# Lecture notes: a nanobody against a DUF7344 domain protein

The target is a DUF7344 domain-containing protein from Halogeometricum, a genus of salt-loving archaea; the sequence shown may be one domain of it. The binder is a nanobody of 113 residues, numbered sequentially along the chain shown.

Target sequence: MAKIRPRLDLDDVCSALRSERRRRTVRLLANRSGATTRAELARTLAEEDPEGATSEAVELSLYHVHLPKLVDLNAVRHDADAGTVAITETGRRIHQYLDEADRTGCE

Starting nanobody sequence: EVQLVESGGGVVQPGGSLRLSCVASRIDVSKVFMAWYRQTPGNQRDWLATISSSGVTLYADSVKGRFTVSRDNAKNTVYLQMNSLRPEDTALYYCRDENNNYWGQGTLVTVSS

Structure prediction before any mutation:
Amino acid sequence: MAKIRPRLDLDDVCSALRSERRRRTVRLLANRSGATTRAELARTLAEEDPEGATSEAVELSLYHVHLPKLVDLNAVRHDADAGTVAITETGRRIHQYLDEADRTGCE
Amino acid sequence: EVQLVESGGGVVQPGGSLRLSCVASRIDVSKVFMAWYRQTPGNQRDWLATISSSGVTLYADSVKGRFTVSRDNAKNTVYLQMNSLRPEDTALYYCRDENNNYWGQGTLVTVSS
Repeated sequence: MAKIRPRLDLDDVCSALRSERRRRTVRLLANRSGATTRAELARTLAEEDPEGATSEAVELSLYHVHLPKLVDLNAVRHDADAGTVAITETGRRIHQYLDEADRTGCE
Repeated sequence: EVQLVESGGGVVQPGGSLRLSCVASRIDVSKVFMAWYRQTPGNQRDWLATISSSGVTLYADSVKGRFTVSRDNAKNTVYLQMNSLRPEDTALYYCRDENNNYWGQGTLVTVSS
């Protein structure tokens, strides 16, 4: 096993963030100092959704598809019972990579 | 107390169909997200399908096009119609109230030639 470094695995980050919805989720959460609800996150994402998805449809996809992938990266914490989501320190690092110029070559 | 009771499981040949029912008590299935999961021994429960309070549905890729979740509010019942069944669909099937984290006891589906 290679030496473990305090850096993100770029391939895993790029794979998880191919989804625009997951990228928008990370950005929204990074602009907060604390947790938000899954319902509020879904409502915000739905307002900007280019295909006009309802906030309920967005919340369903967050719960079953998108948040699990972000949790696997340790990018977010999701308390499914309380319905709350918060960004982690790892998630803030991922957001910084998203904001840096010319990161479009994500493999 | 909330109870979710699954039924409709059984033995079926590959290519066959089954309809599972989940009858709820002390919750209103039209007010919560209701979901179906399945589990094989030694594995985690796999999410299959969800129907939202407003009737929006979402399916796992492994069952999309073969399984349909639906709801009858008058009977306070959620259904899973399973078509084109395969041996790998053999599992214990659970319904779940996603909002309140209640599970049924499960109904067994066996698909064998």

Everything said here about structure and binding was computed from predicted structures, and none of it was measured in a laboratory.

The site lay on helices of the target. Its residues were mixed in character: Glu56 was negatively charged, Ala57 and Leu60 were oily, and Tyr63 and His64 could both stack and hydrogen-bond. In the starting model, the binder's CDR2 did most of the work. Ser52, Ser53 and Ser54 hydrogen-bonded to target Glu56, Val56 lay on Ala57, Leu58 covered Leu60 and His64, and Thr50 touched Leu60 and hydrogen-bonded to His64. Phe33 in CDR1 sat against Glu56 and Leu60, framework Trp47 met His64, and Glu98 in CDR3 reached Tyr63.

Each variant below was built on the best design so far and compared with it. A variant replaced that design only if it was predicted to bind better.

1. The first variant carried Glu98Trp, in CDR3. Given this mutation, the binder was predicted to bind the target worse, so the starting design was kept. Glu98 had hydrogen-bonded to target Tyr63 and packed against it. With tryptophan, the prediction did not settle on a reliable binding arrangement, so no new contacts can be read. A likely reason is that the large, uncharged ring could not replace the small acid's hydrogen bond.

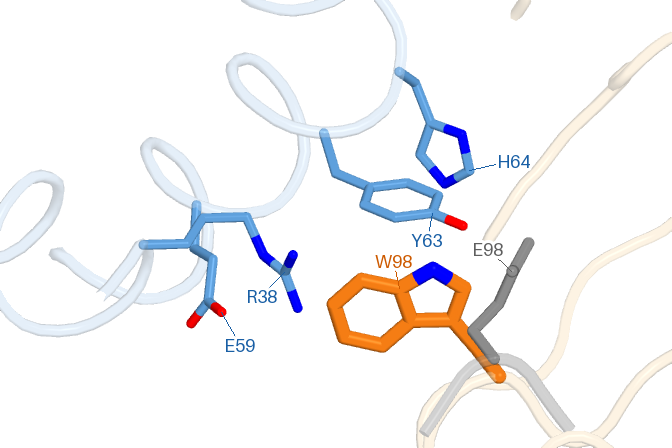
Glu98Trp in close-up, with the old side chain in gray, the new one in orange, and target residues Arg38, Glu59, Tyr63 and His64 in blue. Only one of the repeated predictions is pictured each time, with dashes for its possible hydrogen bonds; a bond that most other predictions lack is treated as absent in the text.

2. The next variant carried Ser52Gly, in CDR2. For this mutant, predicted binding was greatly enhanced, and it became the best design so far. Ser52 had hydrogen-bonded to target Glu56 and packed on it; Gly52 only grazed Glu56 and Leu60. The lost contacts do not explain the gain. Perhaps the bond was expendable, because Ser53 and Ser54 also hydrogen-bonded to Glu56.

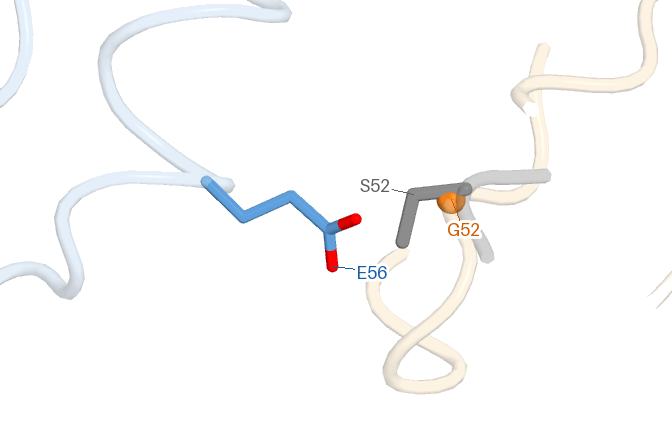
Ser52Gly in close-up, beside target residue Glu56.

3. Phe33Val + Ser54Asn paired a CDR1 mutation with one in CDR2. When both were introduced into the best design so far, predicted binding was severely weakened, and the variant was dropped. Phe33 had packed on target Glu56, Glu59 and Leu60, while Ser54 had hydrogen-bonded to Glu56 through both its backbone and its side chain. No dependable pose emerged for the variant. Valine is smaller than phenylalanine and has no ring, so it probably covered less of the surface, but the pair cannot be separated.

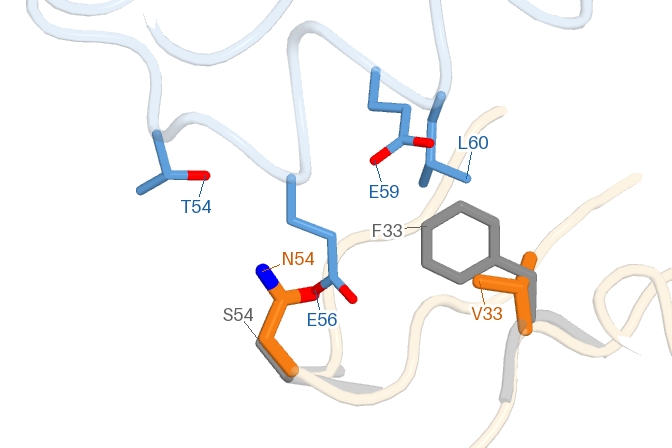
Phe33Val and Ser54Asn, laid onto the earlier design's pose, near target residues Thr54, Glu56, Glu59 and Leu60.

4. Ser53Pro changed the middle of the CDR2 serine stretch. In this variant, recognition of the target was predicted to stay intact, about the same as before, and the best design so far was left as it was. Ser53 had hydrogen-bonded to target Glu56 through backbone and side chain; Pro53 made only slight contact with it. Ser54 may have held Glu56 well enough to make those bonds dispensable.

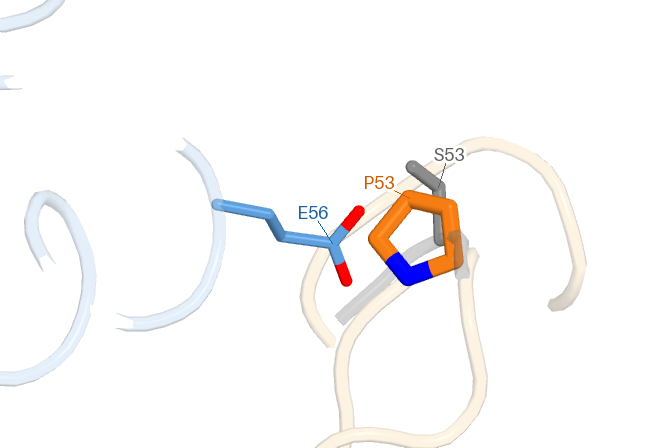
Ser53Pro in close-up, beside target residue Glu56.

5. Phe33His + Val56Tyr changed CDR1 and CDR2 together. The predicted affinity class was improved, and the variant became the best design so far. His33 still packed on target Glu56 and Leu60 but no longer on Glu59. Tyr56 kept Val56's contact with Ala57 and added Leu60. Elsewhere, Trp47 gained Val65, while Ser53 lost its backbone hydrogen bond to Glu56 and Glu98 lost its hydrogen bond to Tyr63. Tyrosine's larger aromatic surface may have helped by covering more of the oily patch, though the two mutations were never tested apart.

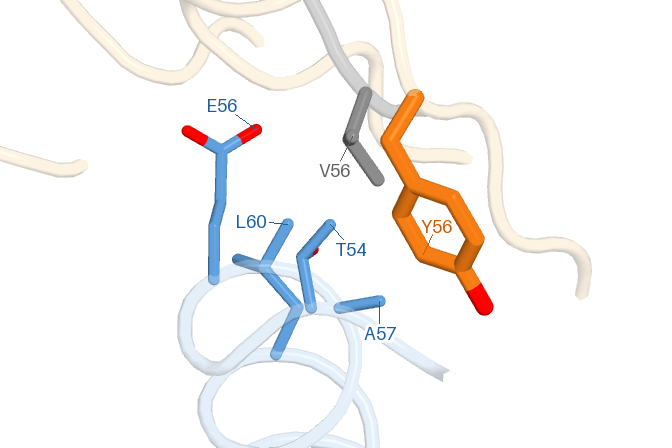
Val56Tyr in close-up, with target residues Thr54, Glu56, Ala57 and Leu60.

6. Glu98Leu + Asn100Ser + Asn101Gly altered three positions in CDR3. Together the changes seemed to help: binding was predicted to be better, and this variant became the best design so far. Glu98 had by then only skimmed target Tyr63 and His64; Leu98 touched both just as lightly and also reached Leu60. Positions 100 and 101 had no steady contact with the target before or after. An uncharged, oily side chain may simply suit the neighborhood of Leu60 better than an acid, but the credit cannot be divided among the three.

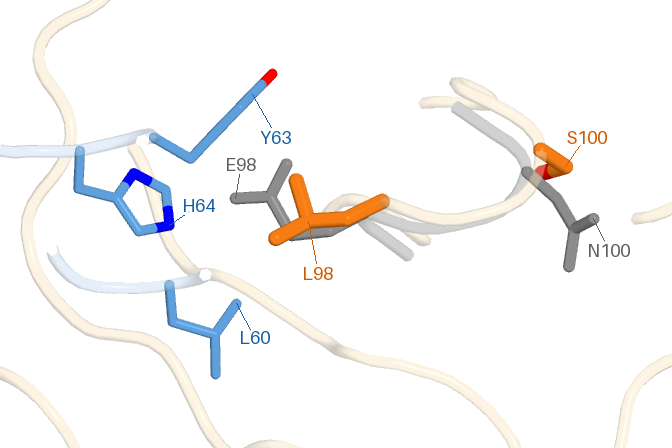
Glu98Leu and Asn100Ser in close-up, with target residues Leu60, Tyr63 and His64.

7. His33Phe + Thr50Gln + Ser54Leu reached across CDR1 and CDR2. Given these mutations, the binder was predicted to bind the target far worse, and the best design so far stood. His33 had packed on target Glu56 and Leu60, Thr50 had touched Leu60 and hydrogen-bonded to His64, and Ser54 had held Glu56 with two hydrogen bonds. The variant gave no trustworthy pose. Leucine's side chain cannot hydrogen-bond to Glu56, which may have contributed, but the three changes remain entangled.

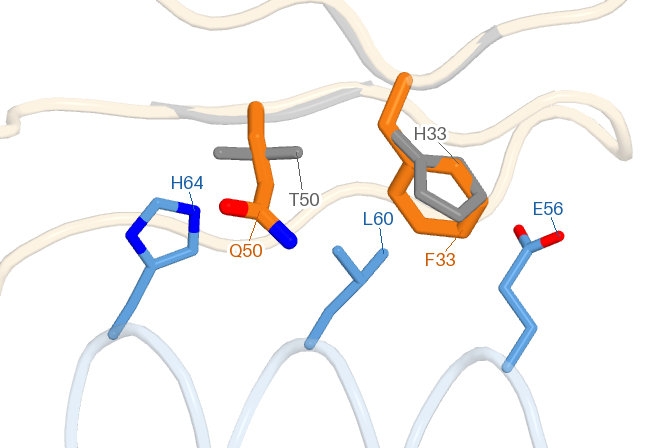
His33Phe and Thr50Gln, laid onto the earlier design's pose, near target residues Glu56, Leu60 and His64.

8. Ser54Arg + Leu98Met combined a CDR2 mutation with one in CDR3. For this mutant, predicted binding was diminished, and it was not carried forward. Arg54 kept the backbone hydrogen bond to target Glu56 and packed on that residue, but the side-chain hydrogen bond was gone. Met98 packed on Tyr63 and His64, more firmly than Leu98 had, yet lost the light touch on Leu60. The lost serine bond may have mattered, though this pair alone cannot show it.

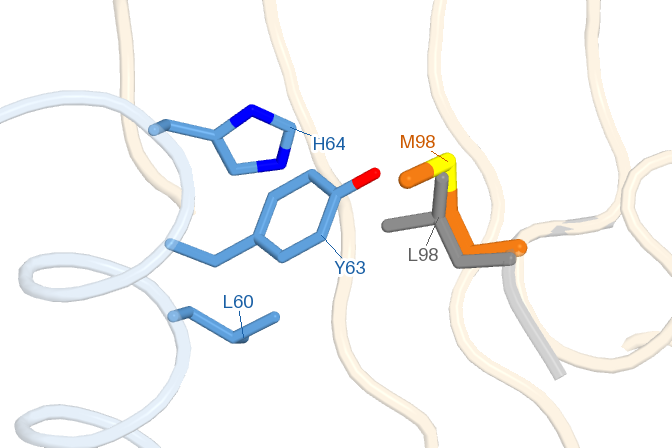
Leu98Met in close-up, with target residues Leu60, Tyr63 and His64.

9. Ser54Arg was then tested alone. When it was introduced into the best design so far, predicted binding was weakened, so the design stayed unchanged. Arg54 again kept its backbone hydrogen bond to target Glu56 and packed on it without the side-chain bond. Gly55 and Tyr56 gained backbone hydrogen bonds to Glu56, and Tyr56 also packed on it, while Trp47 lost Val65. Arginine was thus unfavorable by itself; opposite charge apparently did not make up for the compact serine's hydrogen bond.

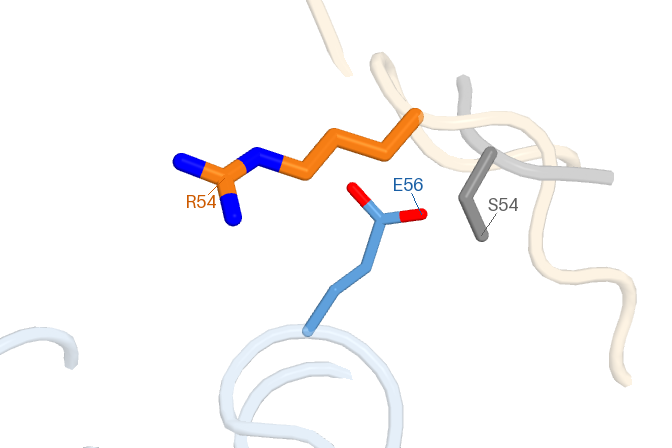
Ser54Arg in close-up, beside target residue Glu56.

10. Ser53Tyr + Arg96Ile + Leu98Thr spanned CDR2 and CDR3. In this variant, recognition of the target was predicted to be much poorer, and it was set aside. Tyr53 packed on target Glu56 and bonded to it through its backbone, in place of Ser53's side-chain hydrogen bond. Arg96 had hydrogen-bonded to Tyr63, whereas Ile96 made no steady contact, and Thr98 lost Leu98's light touches on Leu60, Tyr63 and His64. Isoleucine's side chain cannot hydrogen-bond, a plausible part of the loss, but no single mutation can be blamed.

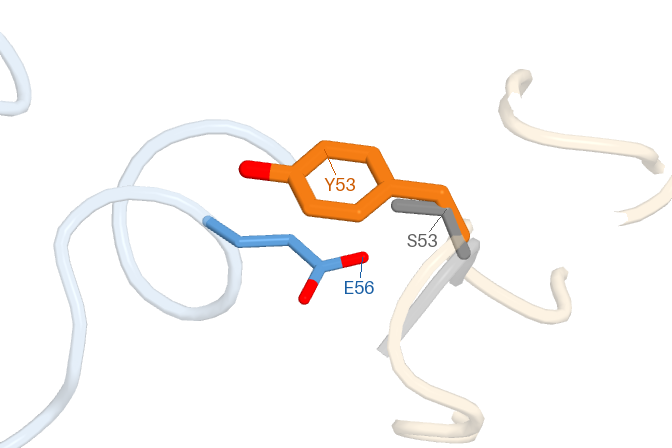
Ser53Tyr in close-up, beside target residue Glu56.

11. Ser53Val + Leu58Lys + Arg96Glu again joined CDR2 and CDR3. The predicted affinity class was badly compromised, and the best design so far was retained. Ser53 had hydrogen-bonded to target Glu56, Leu58 had packed on Leu60, Ser61 and His64, and Arg96 had hydrogen-bonded to Tyr63. None of the replacements could be placed reliably against the target. Arg96Glu reversed a charge and Leu58Lys added one, either of which may have disturbed the fit.

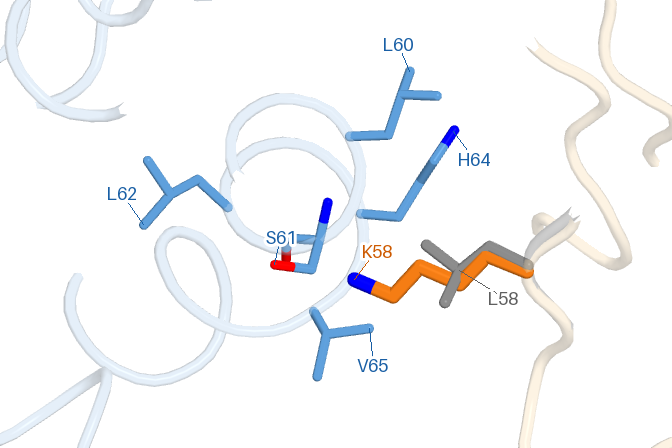
Leu58Lys, laid onto the earlier design's pose, near target residues Leu60, Ser61, Leu62, His64 and Val65.

12. Leu58Lys was next made on its own. The change seemed to hurt, and badly: binding was predicted to be far worse, and the mutation was not kept. Leu58 had covered target Leu60, Ser61 and His64; with lysine, the prediction again lacked a convincing pose. This single mutation was enough to cause a large loss. The likely reason is that a charged side chain is poorly suited to a place where an oily one packed on Leu60.

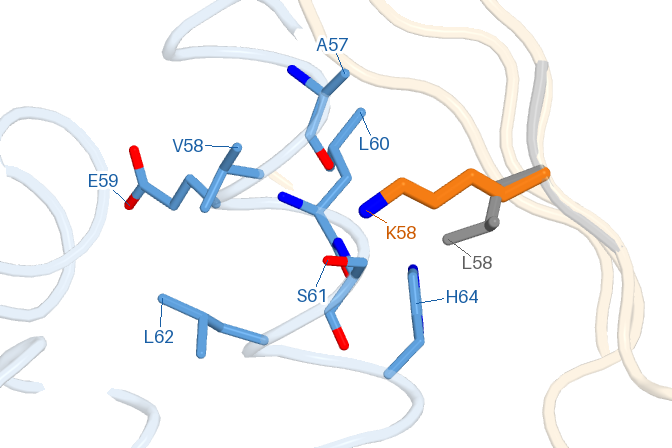
Leu58Lys alone, laid onto the earlier design's pose, near target residues Ala57, Val58, Glu59, Leu60, Ser61, Leu62 and His64.

13. Ser54Lys put a different positive charge at position 54 in CDR2. Given this mutation, the binder was predicted to bind the target worse, and Ser54 was kept. Lys54 preserved the backbone hydrogen bond to target Glu56 and packed on that residue, but lost the side-chain hydrogen bond. As with arginine, Gly55 and Tyr56 gained backbone bonds to Glu56, Tyr56 packed on it, and Trp47 lost Val65. The shared result suggests that a long, charged side chain is a poor exchange for serine here.

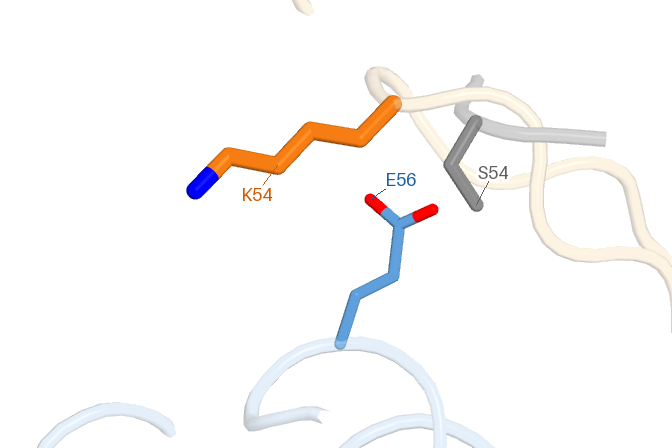
Ser54Lys in close-up, beside target residue Glu56.

14. His33Phe + Ser53Arg + Tyr56Ile changed CDR1 and CDR2. For this mutant, predicted binding was diminished, and the best design so far remained in place. Phe33 packed on target Glu56, Glu59 and Leu60, adding Glu59 to histidine's contacts. Arg53 formed a salt bridge with Glu59 and a backbone hydrogen bond to Glu56, and Ile56 packed on Glu56, Ala57 and Leu60. Trp47 lost Val65. On balance the contacts grew, so they do not explain the poorer result.

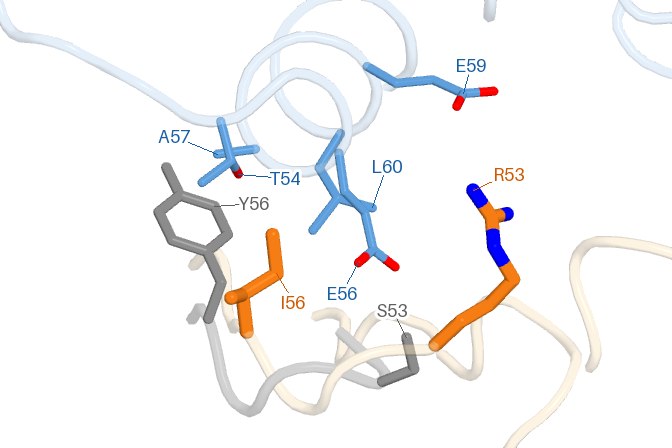
Tyr56Ile and Ser53Arg in close-up, with target residues Thr54, Glu56, Ala57, Glu59 and Leu60.

15. Gly55Leu + Leu98Pro placed one mutation in CDR2 and one in CDR3. When both were introduced into the best design so far, predicted binding was severely weakened, and neither was kept. Gly55 had lightly met target Glu56; Leu55 had no steady contact. Pro98 packed on Tyr63 and His64 and gained a backbone hydrogen bond to Tyr63, so contacts at position 98 do not account for the loss. The added bulk at position 55 might, but the pair was not split.

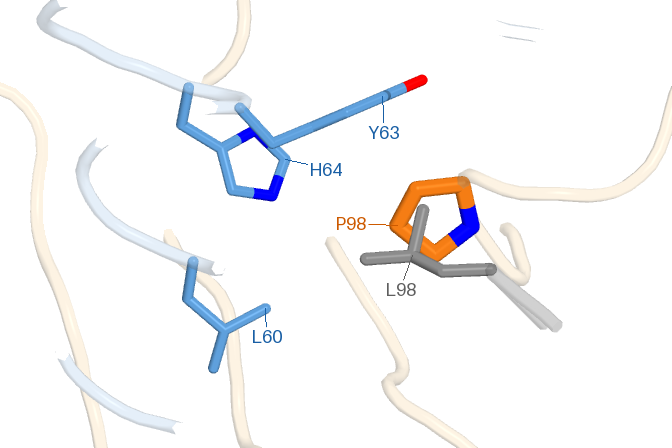
Leu98Pro in close-up, with target residues Leu60, Tyr63 and His64.

16. Gly52Ile + Tyr56Lys + Leu98Asn changed two CDR2 positions and one in CDR3. In this variant, recognition of the target was predicted to be much poorer, and it was discarded. Gly52 had just met target Glu56 and Leu60, Tyr56 had packed on Ala57 and Leu60, and Leu98 had brushed Leu60, Tyr63 and His64. No reliable arrangement replaced these contacts. Lysine lacks tyrosine's aromatic surface, which may have uncovered the oily patch, though the other two changes could also have contributed.

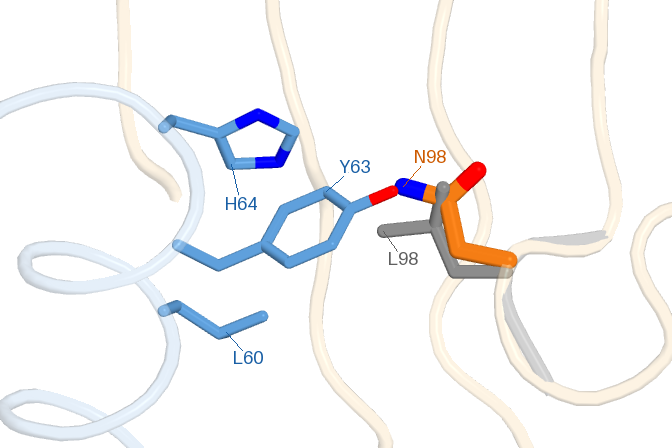
Leu98Asn, laid onto the earlier design's pose, near target residues Leu60, Tyr63 and His64.

17. His33Phe + Leu98Glu restored the starting residues at two positions. The predicted affinity class was strongly compromised, and the variant was rejected. Phe33 packed on target Glu56, Glu59 and Leu60, and Glu98 hydrogen-bonded to Tyr63 and packed on it, but Trp47 lost Val65. The added contacts do not explain so large a loss. One possibility is that the acid's charge was unfavorable where leucine had touched Leu60, but the two mutations were not separated.

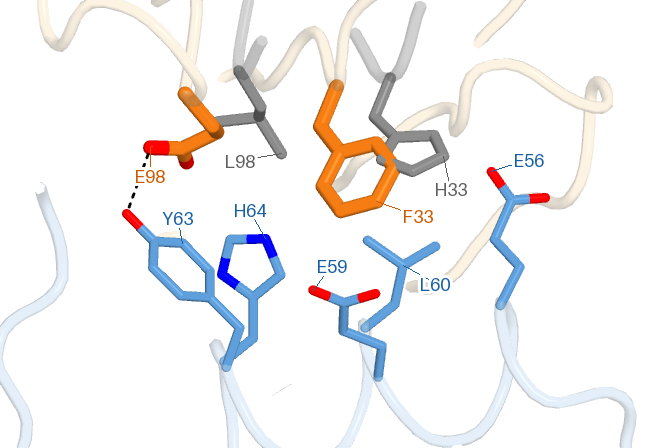
His33Phe and Leu98Glu in close-up, with target residues Glu56, Glu59, Leu60, Tyr63 and His64.

The best design overall was therefore the variant from paragraph 6. It differs from the start by Phe33His, Ser52Gly, Val56Tyr, Glu98Leu, Asn100Ser and Asn101Gly, and was predicted to bind far better than the starting design.

Final nanobody sequence: EVQLVESGGGVVQPGGSLRLSCVASRIDVSKVHMAWYRQTPGNQRDWLATIGSSGYTLYADSVKGRFTVSRDNAKNTVYLQMNSLRPEDTALYYCRDLNSGYWGQGTLVTVSS

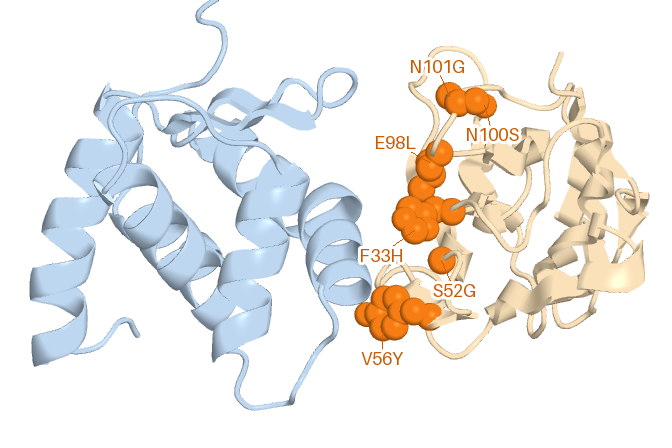
The whole final complex, with the target in pale blue, the binder in pale orange, and the side chains that differ from the start as orange spheres.

**What this target wants from a binder**

The predictions favor a CDR2 that combines small polar residues with oily and aromatic ones. Around target Glu56, they favor serine at position 54, where arginine and lysine were each unfavorable alone. Position 53 is more forgiving, since proline was tolerated. Glycine is clearly favored over serine at position 52; isoleucine there was tried only within a losing combination.

Over target Leu60, the predictions favor an oily side chain at position 58, and lysine there should be avoided. Tyrosine at 56 and histidine at 33 arrived together in an improved variant, so their separate value is uncertain. Later replacements at both positions appeared only in losing combinations.

Near target Tyr63 and His64, leucine at 98 is favored more cautiously, because it came with two other changes and its later replacements were never tested alone. Tryptophan did poorly there in the starting design. Keeping Arg96, Thr50 and Trp47 is sensible for their modelled contacts with Tyr63, Leu60 and His64, although no variant isolated their importance.

A broader lesson is that more contacts did not reliably mean better predicted binding. Small, single mutations taught the most, and combinations left the most doubt.